# Side-chain changes in a nanobody against a Cyanovirin-N domain

The target is a Cyanovirin-N domain-containing protein from Herpotrichiellaceae.

Target sequence: MVRLRLTNNQTGHGVNAEIPLVNHQQPISQFYASSFDSSGKFMINAAELTADFQGVEVVVNAGGQSVTLTTNQNSKQFNGLVDAAHGSILARKA

Starting nanobody, numbered sequentially: QVQLVESGGGSVQAGGSLRLSCAASGVTGILTSMGWFRQAPGKQREFVAAIKIDNGITYYADSVKGRFTITRDNAKNTMYLQMDSLKPEDTAVYYCNAAVKSSSGIIRAYWGQGTQVTVSS

Here is the predicted structure of the unmutated complex.
């Protein structure tokens, strides 16, 4: 497991979840659906590894953008706000 | 330990209906959402439907809107997926999903073992 926080820095709202280290994409909705707004959107602009990320690579795909987080680069921003509700996460040992 | 048990899968002809059930037990945190995902052979697991536990708001994939209905029995931690107007492309293993928030605010997702749905043309 790696701990991944997805955040909207404009509102200060962030959601932290434990993500299995598997070698296939996992829908964001399987971890974060409780954070979707009433229209079914999950607006974020940042991703951060918060625990258990030694030797880990995490790719977050959202809104047509992709950020890659690693042990040494454990915080990334998207280019603006993106809707992550249909996005995916790939988390693996590197 | 959280356990999710699906039931209600089977084979039907196109245009038919099925109702899936998912019973959750062993929940020690706050159950925040439940949902259904499906996986067809050779494809990635995809979102089907979800319900937020606190306010009952439901979400559906575009491919199932108007045909599928997710509901929950508040008394039993049991969720249902009514599937109407089934199409061959709905053929997949359907998985129950639950998200549980710990006292420290960390969300963990849990899965059932899946139930097969097969829709014949």
């Amino acid at each position: 497991m790696v701990r991944l926080r997805l955040t909207n820095n404009q509102t200060g709202h962030g959601v932290n979840a434990e993500i299995p280290l598997v070698n296939h994409q996992q829908p964001i909705s399987q971890f974060y659906a409780s954070s979707f707004d009433s229209s079914g959107k999950f607006m974020i602009n940042a991703a951060e590894l918060t625990a258990d990320f030694q030797g880990v690579e995490v790719v977050v795909n959202a809104g047509g953008q992709s950020v890659t987080l690693t042990t040494n680069q454990n915080s990334k921003q998207f280019n603006g706000l993106v809707d992550a509700a249909h996005g995916s996460i790939l988390a693996r040992k590197a | 330990q959280v356990q999710l048990v699906e039931s209600g899968g089977g084979s039907v002809q196109a245009g038919g209906s099925l109702r899936l059930s998912c019973a959750a037990s062993g929940v020690t945190g706050i159950l925040t959402s439940m949902g259904w995902f499906r996986q067809a052979p050779g494809k990635q697991r995809e979102f089907v439907a979800a319900i937020k536990i606190d306010n009952g708001i439901t979400y559906y994939a575009d491919s199932v809107k108007g045909r599928f209905t997710i509901t929950r029995d508040n008394a039993k931690n049991t969720m249902y997926l009514q599937m109407d107007s089934l199409k061959p492309e709905d053929t997949a293993v359907y998985y129950c999903n639950a998200a549980v928030k710990s006292s420290s605010g960390i969300i963990r997702a849990y899965w059932g073992q899946g139930t097969q749905v097969t829709v014949s043309s």

All structures and effects on binding described here come from computation, not experiment.

## The CDR loops and the target surface around Ser34

What is the binding verdict on changing the nanobody by T32F and I106K?

Result: Unfavorable, with much weaker predicted binding. In the parent, here the starting design, CDR1 Thr32 hydrogen-bonds to target Ser34, and CDR3 Ile106 packs against target Arg3, Asn16, Ala17 and Glu18. The variant has no reliable pose. Phenylalanine lacks the hydroxyl and lysine brings positive charge near Arg3, so either could be responsible.

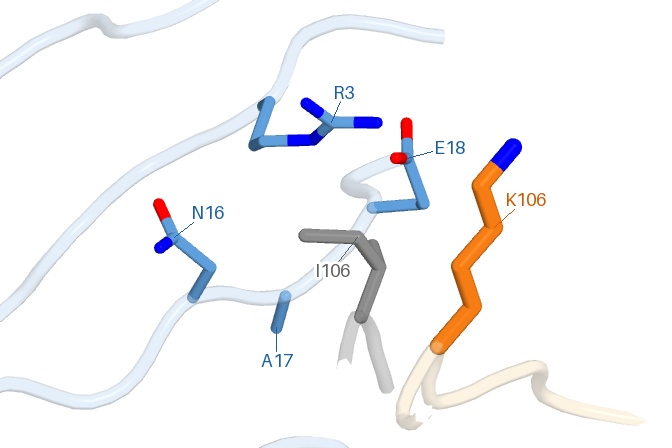
I106K beside target Arg3, Asn16, Ala17 and Glu18, with the old side chain gray, the new one orange and target residues blue. Each close-up shows one of several predicted models, with close polar atoms joined by dashes; the description keeps to bonds found in a majority of the models.

How does S33A affect the bound state?

Result: Its predicted stability is essentially unaltered, and the parent stays. Alanine at this CDR1 position packs against target Ser34 just as serine does, suggesting that the hydroxyl is dispensable.

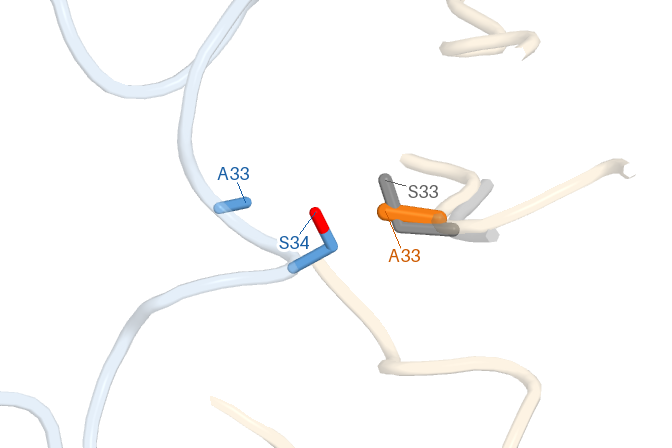
S33A beside target Ala33 and Ser34.

Do S33N and N97I disrupt association with the target?

Result: Yes, severely, in the prediction. The parent's Ser33 rests on target Ser34, while its CDR3 Asn97 packs against target Gln30 and hydrogen-bonds to that residue's backbone. Isoleucine cannot make this side-chain bond, and asparagine may crowd position 33. With no dependable pose, both explanations remain open.

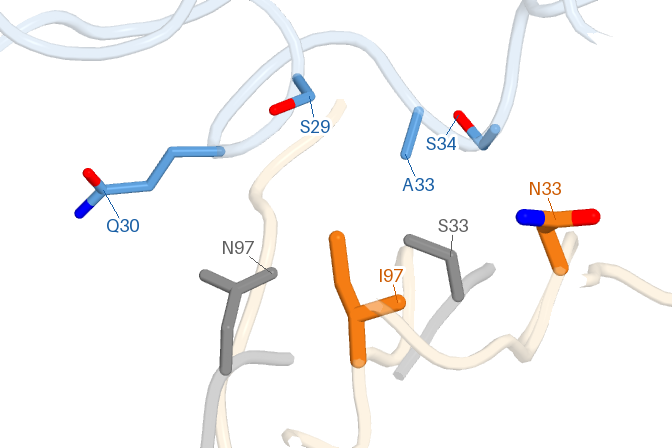
S33N and N97I with target Ser29, Gln30, Ala33 and Ser34.

What is the verdict on S33Y with K52T?

Result: Unfavorable, as predicted binding falls sharply. The parent's CDR2 Lys52 packs against target Ser34 and hydrogen-bonds to the backbone of Ser34 and Phe36. Threonine may be too short to reach, and tyrosine too bulky for binder position 33. The variant's placement is uncertain.

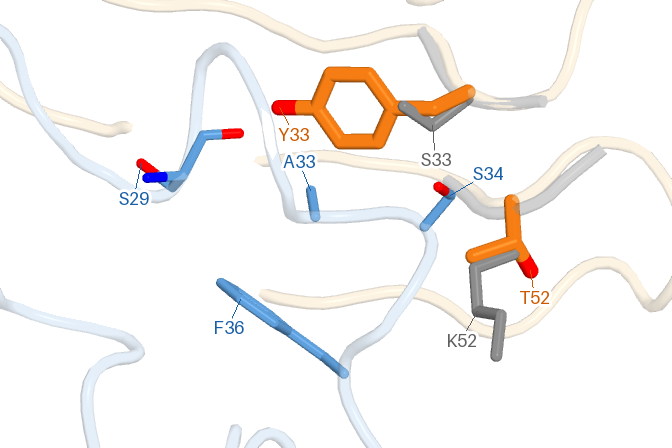
K52T and S33Y, laid onto the parent's pose, with target Ser29, Ala33, Ser34 and Phe36.

## CDR3 and its neighbors in CDR2

What do G105A and A109L do to the bound state?

Result: It is predicted to be greatly destabilized. In the parent's CDR3, Gly105 only grazes target Asn16, and Ala109 packs against target Phe31. No convincing pose emerges. Leucine may overfill the space by Phe31, or the loop may need glycine's flexibility.

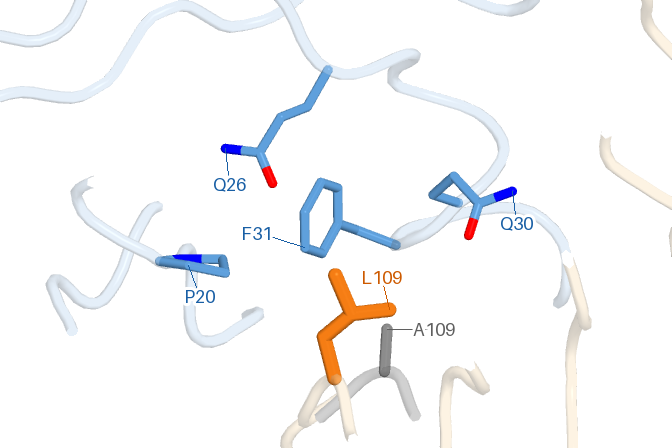
A109L with target Pro20, Gln26, Gln30 and Phe31.

Do V100I and I106V disrupt association?

Result: No, predicted association is promoted, and this variant becomes the parent. Binder position 100 makes no steady target contact with either side chain. The smaller Val106 still packs against target Arg3, Ala17 and Glu18 but leaves Asn16. These contacts do not explain the gain, and neither CDR3 change can be credited alone.

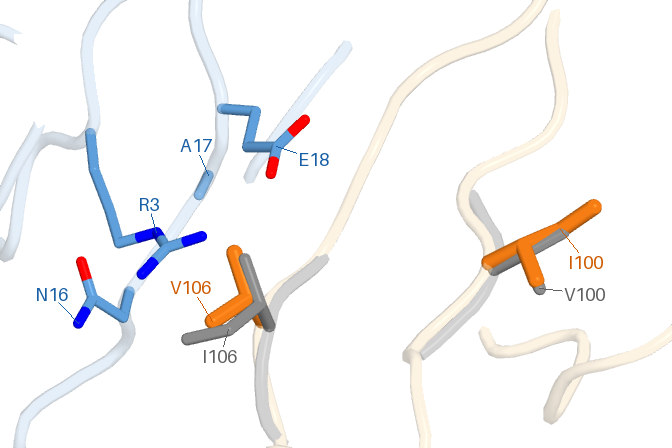
I106V and V100I with target Arg3, Asn16, Ala17 and Glu18.

What is the binding verdict on Y59D with N97E?

Result: Unfavorable, with far weaker binding expected. The parent's CDR2 Tyr59 hydrogen-bonds to the backbone of target Phe36 and Asp37 and packs against Phe36 and Gly40. The changes remove that ring and put acids both near target Asp37 and at the Gln30 contact. Either could account for the lack of a credible pose.

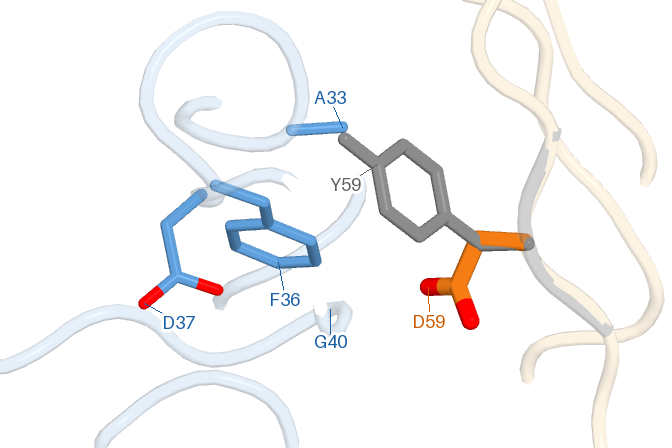
Y59D, laid onto the parent's pose, with target Ala33, Phe36, Asp37 and Gly40.

How would you characterize the impact of N97Y on the bound state?

Result: The modelled complex is strongly destabilized. This single change replaces the compact amide that bonds to target Gln30, and the pose becomes unreliable. A large ring probably cannot fit while preserving that bond.

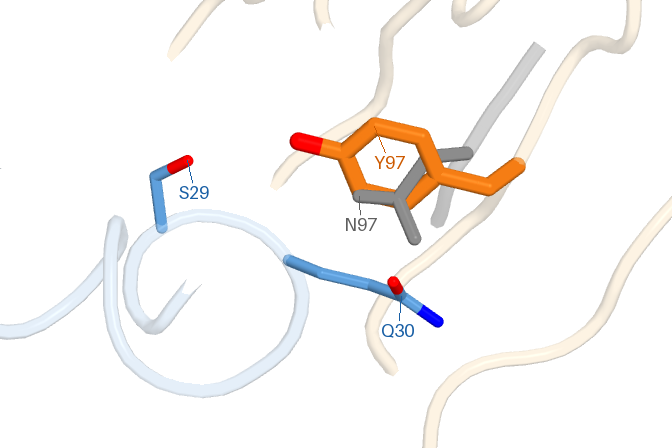
N97Y beside target Ser29 and Gln30.

Do I57Y and Y59N disrupt association?

Result: Yes, the predicted disruption is large. In the parent's CDR2, Ile57 packs against target Ser38, next to the loop residues held by Tyr59. Asparagine at 59 probably lacks tyrosine's reach, though added bulk at 57 may also matter. The variant cannot be placed with confidence.

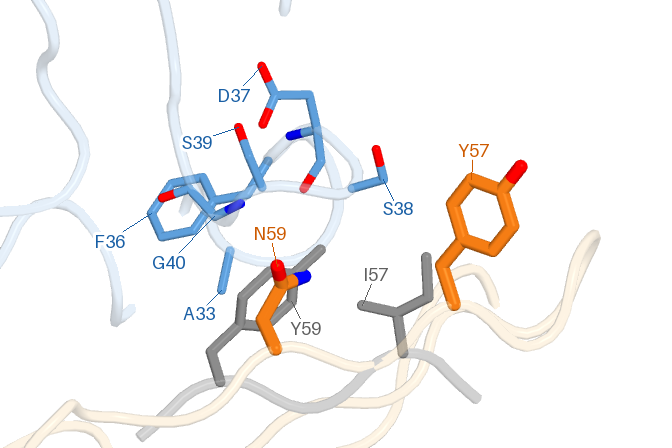
Y59N and I57Y with target Ala33, Phe36, Asp37, Ser38, Ser39 and Gly40.

What is the verdict on Y59F with V106L?

Result: Unfavorable, with weaker predicted binding. Binder Phe59 packs against target Phe36, Asp37 and Gly40, but tyrosine's backbone hydrogen bonds are gone. Leu106 keeps valine's contacts and adds target Asn16, while binder Arg108 loses its packing with target Met1. The missing hydroxyl is a plausible cause, although it is not tested alone.

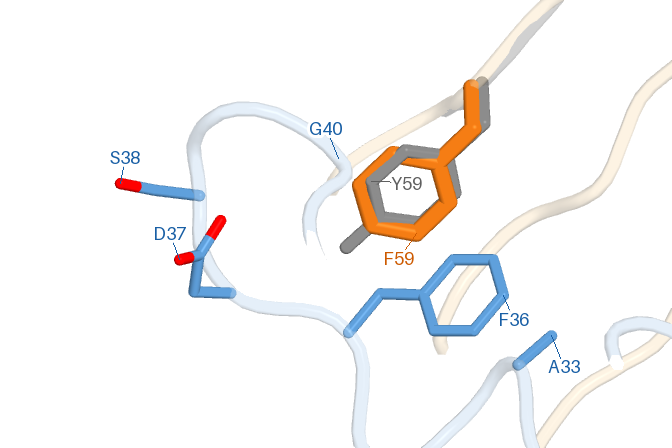
Y59F with target Ala33, Phe36, Asp37, Ser38 and Gly40.

## The target helix and its flanking strand and loop

What does A99L do to the bound state?

Result: It is predicted to be stabilized, and Leu99 is carried into the new parent. Alanine at this CDR3 position only brushes target Gln30 and Phe31, whereas leucine packs against Phe31, Tyr32 and Ala33. Filling this largely hydrophobic space apparently outweighs the losses elsewhere: binder Lys52's bond to target Ser34, Asn97's packing with Gln30, and Arg108's packing with Met1.

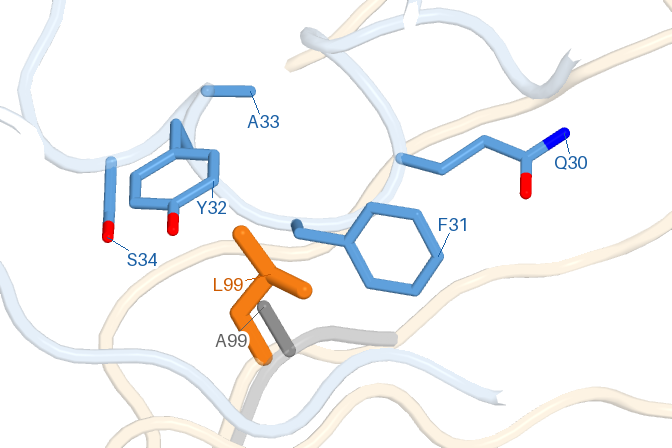
A99L with target Gln30, Phe31, Tyr32, Ala33 and Ser34.

Do S33N and L99W disrupt association?

Result: Yes, predicted association suffers greatly. No trustworthy pose remains. Tryptophan may exceed the space that binder Leu99 fills against the helix, but asparagine could equally crowd the contact with target Ser34.

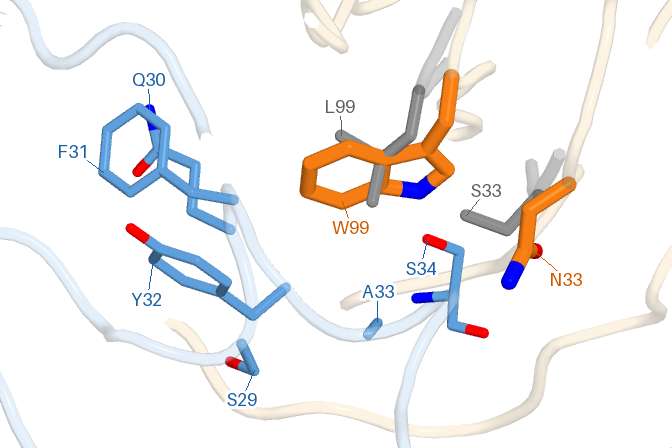
L99W and S33N with target Ser29 through Ser34.

What is the binding verdict on S33T with A109L?

Result: Unfavorable, with much weaker computed binding. Both changes enlarge small side chains, which in the parent touch target Ser34 and Phe31 respectively. As in the earlier A109L variant, the pose is uncertain. That hints at limited room by Phe31 without clearing threonine.

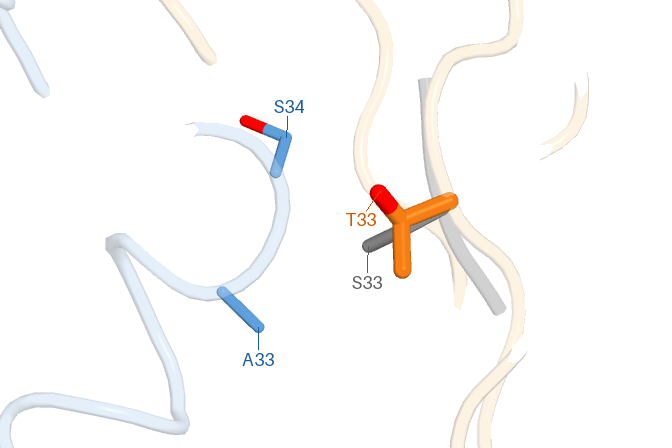
S33T beside target Ala33 and Ser34.

How does N97D affect the bound state?

Result: A large destabilization is predicted. Aspartate is close to asparagine in size, yet the variant has no settled pose. It adds negative charge and lacks the amide hydrogen-bond donor, so the contact with the target's Gln30 backbone seems to depend on chemistry as well as fit.

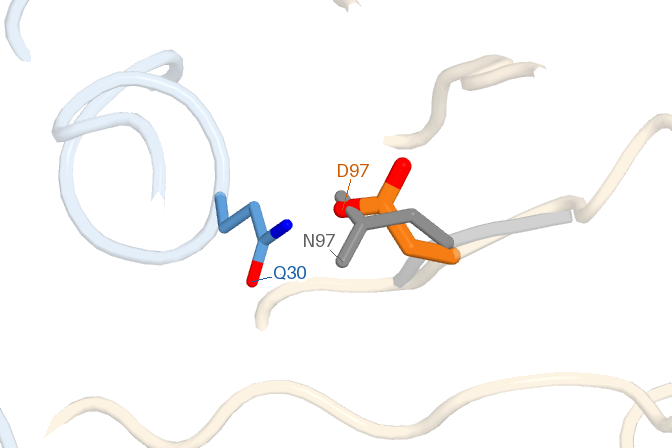
N97D, laid onto the parent's pose, beside target Gln30.

Do N97Q and V106N disrupt association?

Result: Yes, markedly so in the model. Binder Gln97 keeps the bond to target Gln30. Asn106 touches and hydrogen-bonds to target Arg3 but gives up valine's packing with Ala17 and Glu18. Binder Leu99 also loses target Tyr32, and Ile107 loses Ala17, although Lys52 regains its Ser34 bond. The new polar contacts seem a poor trade for packing, but either change could drive the loss.

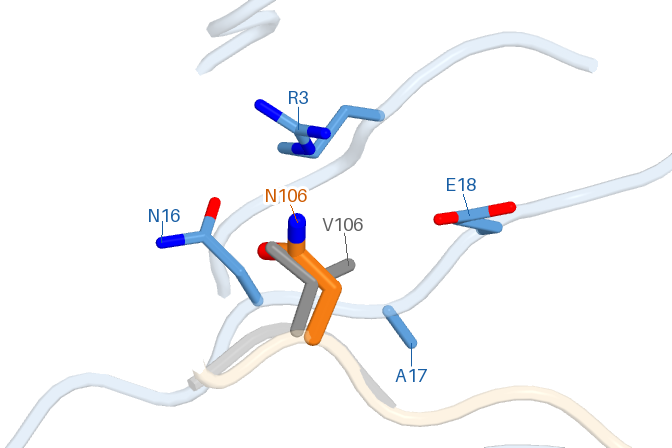
V106N with target Arg3, Asn16, Ala17 and Glu18.

What is the verdict on S33A with I57N?

Result: Favorable, with stronger predicted binding, so both changes enter the parent. Binder Ala33 preserves the packing with target Ser34, while Asn57 makes only glancing contact with target Ser38, where isoleucine packs. S33A alone is neutral in the starting design, which points tentatively to I57N. A polar residue may suit this edge, but the contacts do not explain the gain.

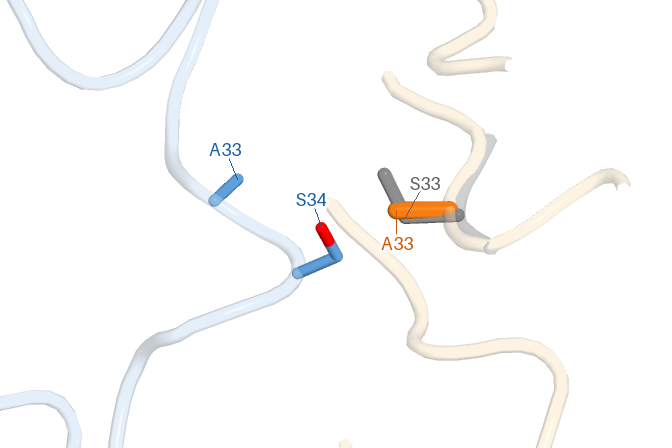
S33A beside target Ala33 and Ser34.

What do K52Q and I107V do to the bound state?

Result: Its predicted stability is about the same, and the parent stays. Binder Gln52 keeps lysine's packing with target Ser34 and its Phe36 bond, adding bonds to the Ala33 and Ser34 backbone. In CDR3, Val107 packs against target Ala17 as isoleucine does and keeps the backbone-to-backbone bonds with Asn16 and Glu18, which need no particular side chain. The extra bonds bring no evident net benefit.

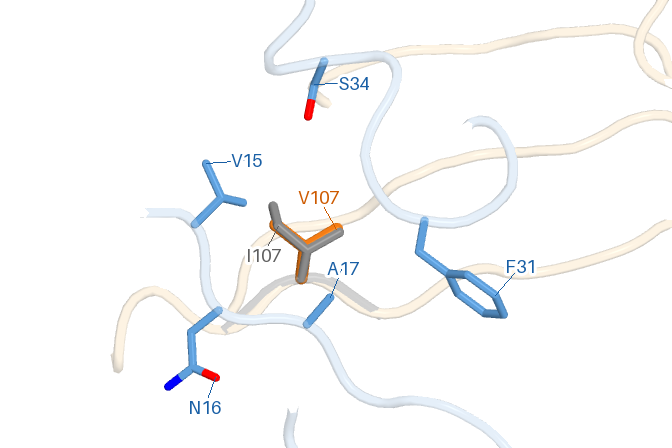
I107V with target Val15, Asn16, Ala17, Phe31 and Ser34.

## What this target wants from a binder

The best design carries S33A, I57N, A99L, V100I and I106V. Its modelled interface is confident, and its predicted binding is far better than the starting design's.

Final sequence: QVQLVESGGGSVQAGGSLRLSCAASGVTGILTAMGWFRQAPGKQREFVAAIKIDNGNTYYADSVKGRFTITRDNAKNTMYLQMDSLKPEDTAVYYCNALIKSSSGVIRAYWGQGTQVTVSS

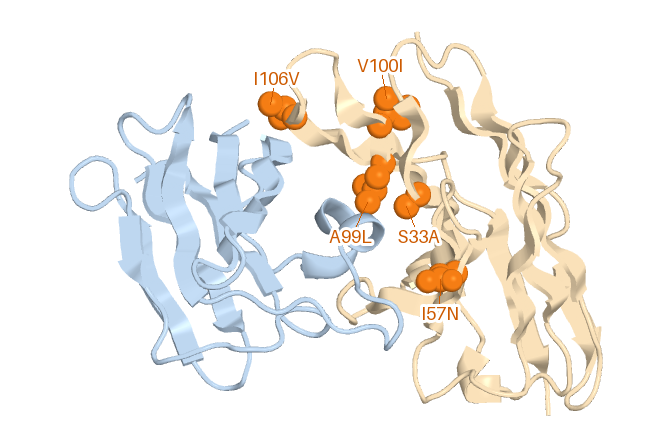
The final complex, with the target pale blue, the binder pale orange and side chains that differ from the start as orange spheres.

Along the target helix, the predictions favor a medium hydrophobic side chain at binder position 99, with leucine covering target Phe31, Tyr32 and Ala33. Small residues seem to suit binder positions 33 and 109. Binder Thr32 bonds to target Ser34, while framework Phe37, Phe47 and Trp111 pack around target Pro27, Ser29 and Gln30. Asparagine remains the preferred residue at binder position 97, although its Gln30 bond is not among the final model's contacts.

At the target loop, they favor binder Tyr59, offering both ring and hydroxyl, and a long hydrogen-bond donor such as lysine or glutamine at 52. Position 57 can be polar. At the target strand, they favor a compact hydrophobic residue at binder 106, backbone pairing through 107, and Arg108 forming a salt bridge with target Glu18.

The predictions argue most directly against tyrosine or aspartate at binder position 97. Paired changes also caution against bulk at 33 or 109, tryptophan at 99, replacing Tyr59, and polar or charged residues at 106.